Mutating a helical minibinder against peptide deformylase

The target is peptide deformylase from Bacillota, the enzyme that removes the formyl group from the N-terminus of newly made bacterial proteins. The site spans several strands and the neighbouring loops and helices, and presents both hydrophobic and charged side chains.

Target sequence: MALLKVREIGDPVLRTKAKEIDEVNKKTNELIDNMFETMYAEDGVGLAAPQIGMLKRIAVVDIREGNKVILINPEIIEKEGKAIMEEGCLSIPGETGDVIRAEKIKVKSLNRKGKEVTFLAEGFEARAIQHEIDHLDGILFVDKIIKIAE

The binder has 65 residues arranged in two helices, and starts as: SELERKRRAVRRAYRIFRRANDPLYDAYERRDPERVRRVLREYRREFRRWRRALREYFGYYWYAR

Structure prediction before any mutation:
């Protein structure tokens, strides 16, 4: 497994829409493994492929509660509730801000075998997933920071 | 075990934080600055406590990303 370079704000790759992949193969799964390892080495809870210079609709999330989330060609198909929480990003060091996200989501994605799966996420995990999917559209959390009174 | 103790502390801190966080969006949406100020203070205190518990359990950044 190889550690990948995390790109930082100012790199055009972070603002470019990622492309869907046509199939999940051995190289896809090797990329996913390397993304998890890179995420862990950087002490993150999520990482999107554009952050490592790859414009593919792939992201990984692990909030370290025993479940690893793999997002391949993901789509949020349902949203419920709203919550405000502080976010940060490996690609924007030293910056934090409050962001509104859906409290619960239903996600459609491909798995490691290239099969379509649908799953539910809530709370912090749902927030992390929404953050990573935004990266696939060139959207950064700083675009969504709200100003709470004072 | 010590690891399980730390995990339980994280879960407890998260529950407390969630209770403080739950009213924040509603207060923000209603644009009631006095209510927002009170809720925000509690939210930020409990967010920091939860983040600290996470750090002690995992030894990680307090960032989500």
């Amino acid at each position: 497994m190889a550690l990948l370079k995390v790109r930082e704000i100012g790199d055009p790759v972070l603002r470019t829409k990622a492309k869907e992949i046509d199939e999940v193969n051995k190289k896809t799964n090797e990329l996913i493994d390397n993304m998890f390892e890179t995420m862990y080495a950087e002490d993150g809870v999520g990482l999107a492929a554009p952050q490592i210079g790859m414009l593919k609709r792939i992201a990984v999330v692990d909030i370290r509660e025993g479940n690893k989330v793999i997002l391949i060609n993901p789509e949020i198909i349902e949203k419920e509730g709203k919550a405000i929480m502080e976010e940060g990003c490996l690609s924007i060091p030293g910056e934090t801000g409050d962001v509104i996200r859906a409290e619960k989501i239903k996600v459609k994605s491909l798995n490691r075998k290239g099969k379509e799966v649908t799953f539910l996420a809530e709370g912090f995990e749902a927030r992390a997933i929404q953050h990573e999917i935004d990266h696939l559209d060139g959207i950064l959390f700083v675009d969504k920071i709200i100003k709470i009174a004072e | 075990s010590e690891l399980e103790r730390k995990r339980r502390a994280v879960r407890r801190a998260y529950r407390i934080f969630r209770r403080a966080n739950d009213p924040l969006y509603d207060a923000y949406e209603r644009r009631d600055p006095e209510r927002v100020r009170r809720v925000l203070r509690e939210y930020r205190r409990e967010f920091r406590r939860w983040r600290r518990a996470l750090r002690e359990y995992f030894g990680y950044y307090w960032y989500a990303r």

Each trial mutates the best design so far, called the parent. All structures and binding effects described here are computed, and only experiments could confirm them.

When L54→H is introduced into the starting design, predicted binding improves. The leucine, in helix 2, has no lasting contact with the target, whereas histidine hydrogen-bonds to the backbone of target I63. A polar ring probably suits this position because it can pair with a backbone group that leucine cannot. H54 is carried forward.

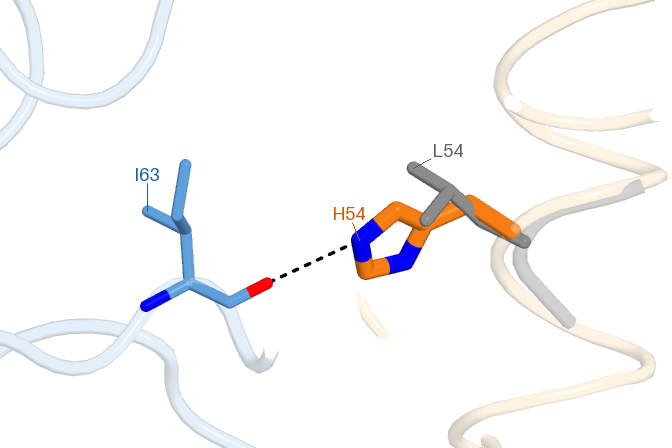
L54→H beside target I63, with the old side chain in gray, the new in orange and target residues in blue. In every panel, a dashed line is a polar contact in that particular model; a bond that most other predictions lack is treated as absent in the text.

The N21→I variant shows far poorer predicted binding. In helix 1, the asparagine rests against target A83 and hydrogen-bonds to the backbone of target I84. An isoleucine side chain cannot form that bond, a likely cause of the loss, although the variant has no reliable bound structure to inspect.

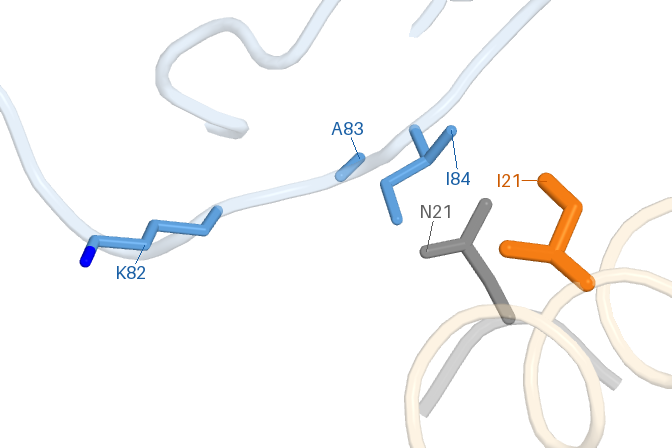
N21→I beside target K82, A83 and I84.

With W62→D present, the binder's hold on the target is expected to tighten. The tryptophan, late in helix 2, only grazes target E87 and G88, while the aspartate makes a main-chain hydrogen bond with the backbone of target D43. Binder A64 gains a similar bond to target C89, so removing the bulky ring may let this end settle closer. D62 is retained.

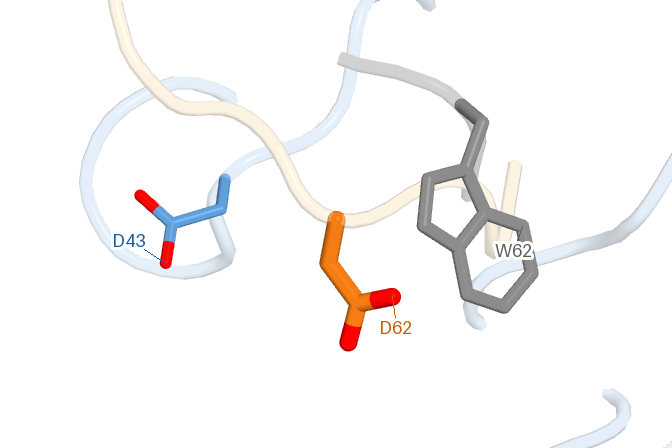
W62→D beside target D43, with the old binder laid onto the new pose.

When L40→V enters the parent, modelled binding improves. Both residues lie against target I148 from helix 2, but binder R44 now gains a salt bridge to target E150, while some contacts elsewhere lapse. The shorter side chain may accommodate the target's C-terminal loop better. V40 is kept.

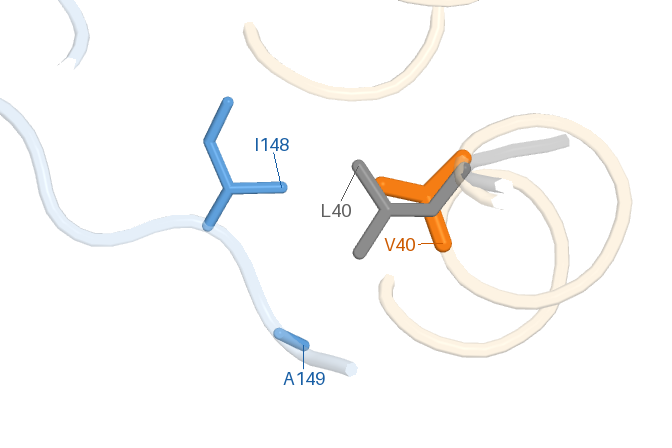
L40→V beside target I148 and A149.

The variant combining F17→H, E56→D and D62→Y shows much poorer predicted binding. Position 17 in helix 1 still touches target M85, though with a more polar ring, and position 56 in helix 2 has no stable contact either way. In this parent, binder D62 forms a salt bridge with target R64, which tyrosine trades for packing against target Y40. The lost charge pair and the added polarity are both plausible causes.

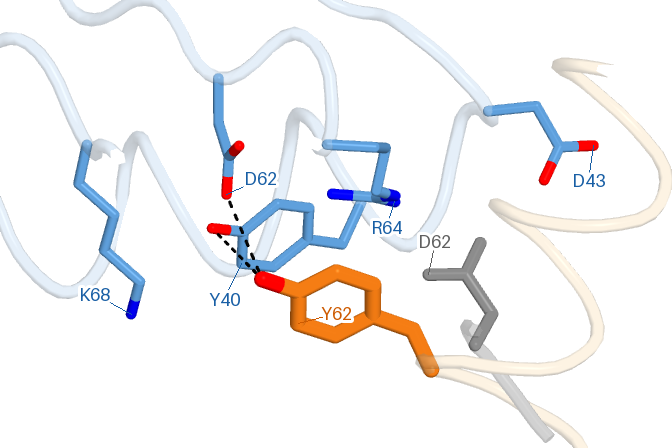
D62→Y beside target Y40, D43, D62, R64 and K68.

With Y28→F in place, the binder's hold is predicted to stay about the same. Either ring reaches from helix 1 to target I100 and I146, suggesting that the hydroxyl adds little against these hydrophobic partners. The parent keeps Y28.

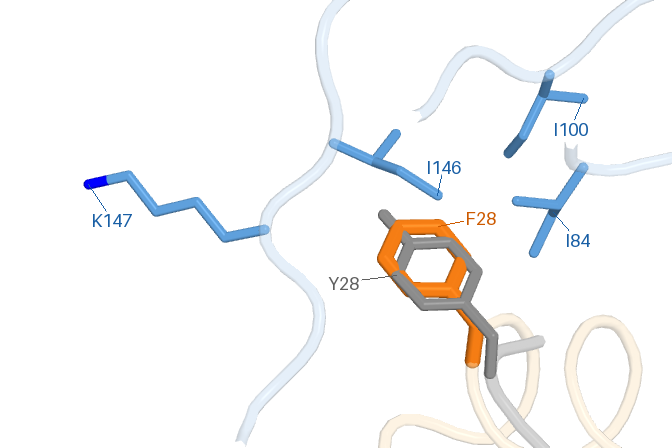
Y28→F beside target I84, I100, I146 and K147.

When R18→H is made in helix 1, computed binding declines. Arginine forms a salt bridge with target E103, whereas the shorter, mostly neutral histidine merely touches it. The bridge from binder R44 to target E150 also disappears, so weaker charge pairing is a reasonable explanation. The parent is unchanged.

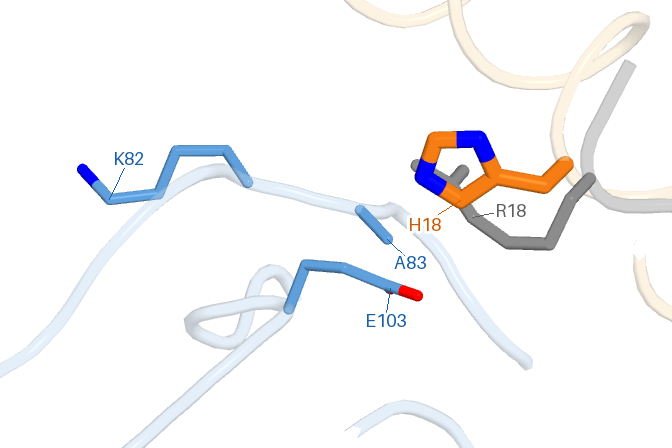
R18→H beside target K82, A83 and E103.

The double variant F17→N and R18→H shows far poorer predicted binding. It cannot be placed reliably on the target, so its contacts are unknown. Since the loss exceeds that of R18→H alone, removing the phenyl ring from target M85 probably adds to the damage.

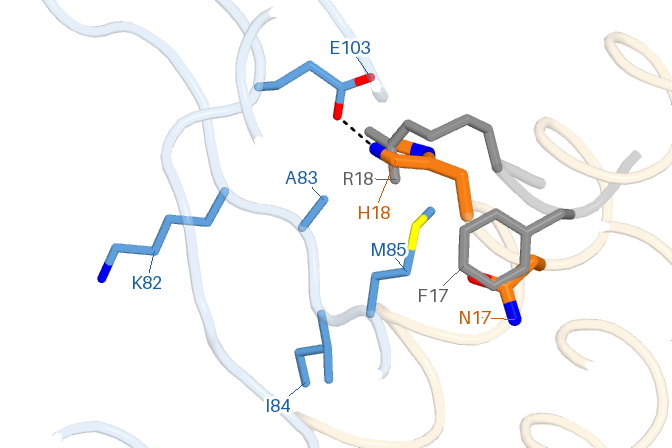
F17→N and R18→H beside target K82, A83, I84, M85 and E103.

With R18→K, V36→D and F58→E together, the binder's hold is expected to loosen. Lysine touches target E103 without keeping the salt bridge. In helix 2, position 36 loses its faint contact with target I148 and A149, and position 58 keeps target R64 but gives up V45 and I63. Both new carboxylates seem ill suited to hydrophobic neighbours, but no single mutation can be blamed.

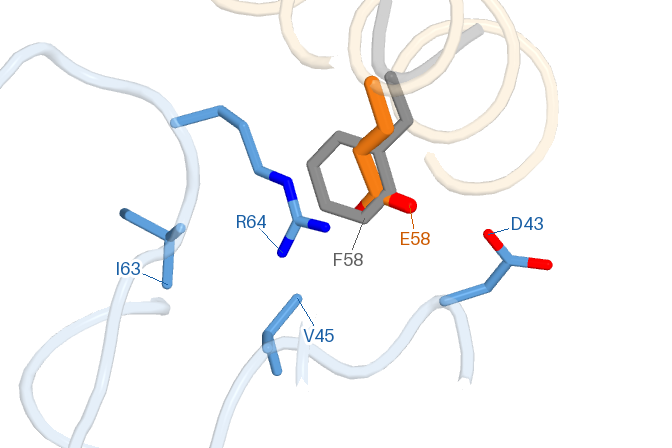
F58→E beside target D43, V45, I63 and R64.

When D62→Y is introduced alone, predicted binding declines. The salt bridge to target R64 is lost and the tyrosine only brushes target E86. Like the original tryptophan, it seems to offer bulk without useful packing. The loss is smaller than when F17→H and E56→D accompany it, implying that those mutations carry a further cost.

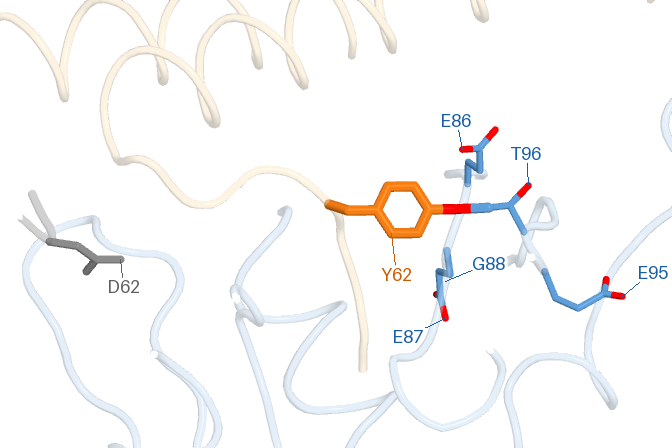
D62→Y beside target E86, E87, G88, E95 and T96, with the old binder laid onto the new pose.

The L24→D variant shows much poorer modelled binding. The leucine in helix 1 sits against target I84 and I148, and no dependable bound arrangement emerges for its replacement. Burying a charge between two isoleucines would presumably strip it of water without supplying a partner.

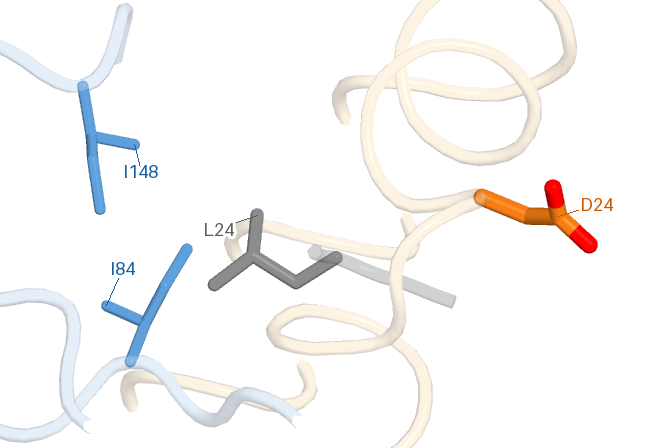
L24→D beside target I84 and I148, with the variant laid onto the parent's pose.

Provided R18→H, P33→E and F58→L are all present, the binder's hold is predicted to tighten. Histidine replaces the salt bridge to target E103 with a hydrogen bond, E33 in helix 2 reaches target A149 where proline had no steady contact, and L58 retains target V45 and R64 while losing I63. Elsewhere, binder R65 gains a salt bridge to target E37, and binder H54 loses its bond to the target backbone. Because R18→H alone is unfavourable, the gain probably comes from the other mutations or from the combination. All three pass into the parent.

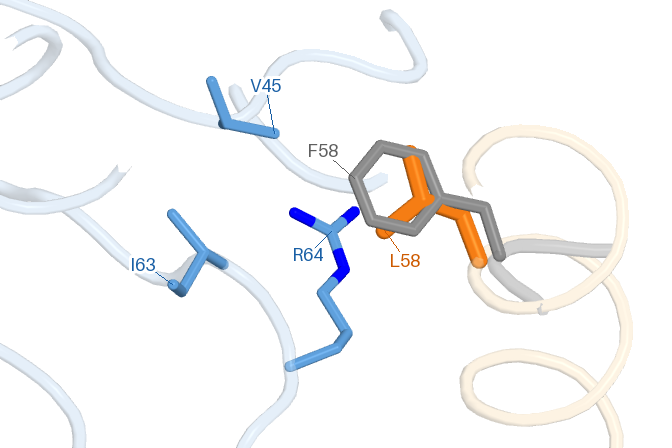
F58→L beside target V45, I63 and R64.

When F17→N is introduced into this parent, predicted binding declines sharply. Phenylalanine packs against target M85, which the small, polar asparagine hardly reaches, and binder Y43 also loses its packing against target D98. This supports the inference that the methionine needs a large nonpolar partner.

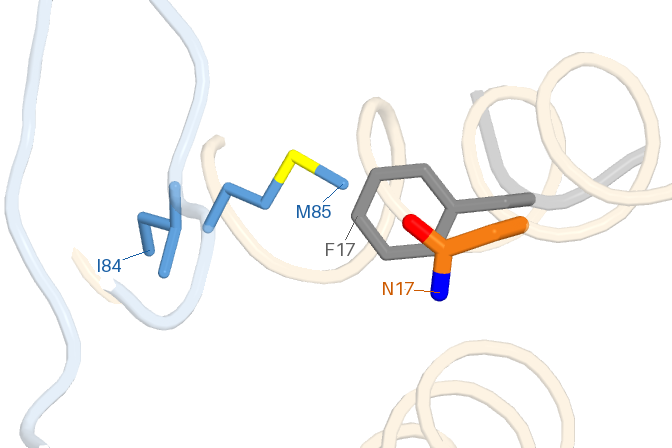
F17→N beside target I84 and M85.

The Y25→K variant shows far poorer computed binding. From helix 1, tyrosine covers target K82, I84 and I100, whereas lysine touches only K82. The likely costs are lost hydrophobic packing and one positive charge placed beside another.

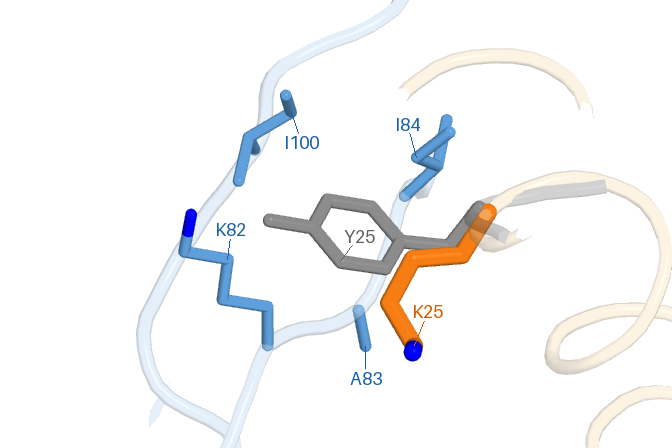
Y25→K beside target K82, A83, I84 and I100.

With H18→T, N21→I and Y28→F combined, the binder's hold is expected to loosen greatly. The parent's residues respectively bond to target E103, bond to the target I84 backbone, and cover target I84, I100 and I146. The variant yields no trustworthy complex for comparison. The earlier single mutations make N21→I the leading suspect, although H18→T is untested alone.

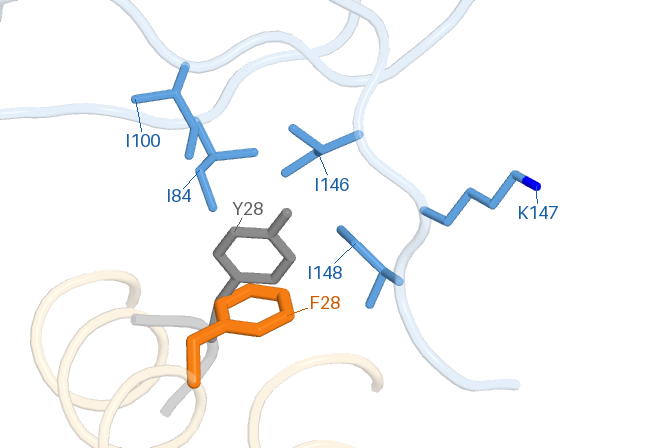
Y28→F beside target I84, I100, I146, K147 and I148.

When I16→D and N21→S are introduced into helix 1, predicted binding improves. Position 16 has no persistent target contact before or after, and serine preserves asparagine's hydrogen bond to the backbone of target I84. These contacts neither explain the gain nor assign it to one mutation. Both are kept.

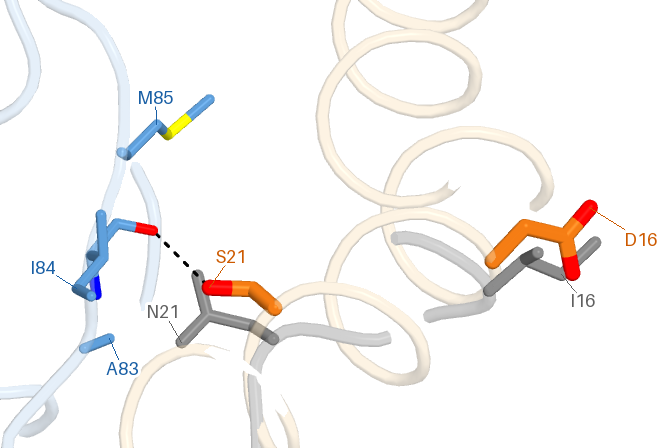
I16→D and N21→S with target A83, I84 and M85.

This last variant is the best overall, with a confidently modelled interface and far better predicted binding than the starting design. It carries I16→D, R18→H, N21→S, P33→E, L40→V, L54→H, F58→L and W62→D.

Final sequence: SELERKRRAVRRAYRDFHRASDPLYDAYERRDEERVRRVVREYRREFRRWRRAHREYLGYYDYAR

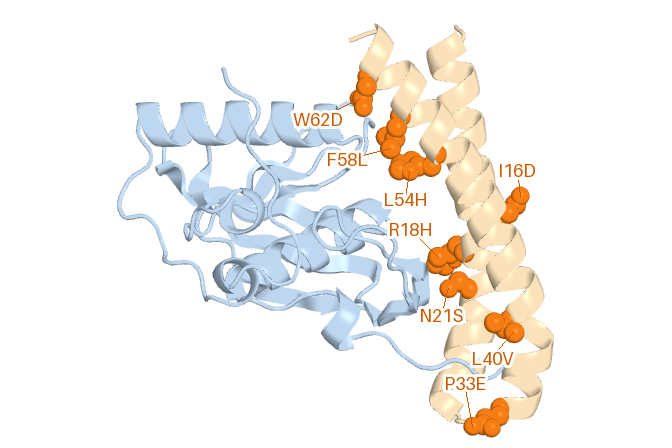
The final complex, with the target in pale blue, the binder in pale orange and side chains that differ from the start as orange spheres.

Against this target, the predictions favour a hydrophobic face on helix 1, with binder F17 on target M85 and binder L24, Y25 and Y28 over the patch of target I84, I100, I146 and I148. Tyrosine and phenylalanine serve about equally at position 28. Within that face, position 21 is best given a small polar side chain that can bond to the target I84 backbone. Position 18 needs a partner for target E103, with arginine preferred to histidine when compared alone.

On helix 2, the predictions favour valine at 40, histidine at 54, aspartate at 62 and, less certainly, a nonpolar residue at 58. Binder Y43, F47 and W50 surround target M85, while binder R44 and R51 pair with target carboxylates, although no trial tests these five positions. The changes to avoid are those with clear predicted costs: a small polar residue at 17, a charge at 24 or 25, a side chain unable to hydrogen-bond at 21, and a bulky aromatic ring at 62.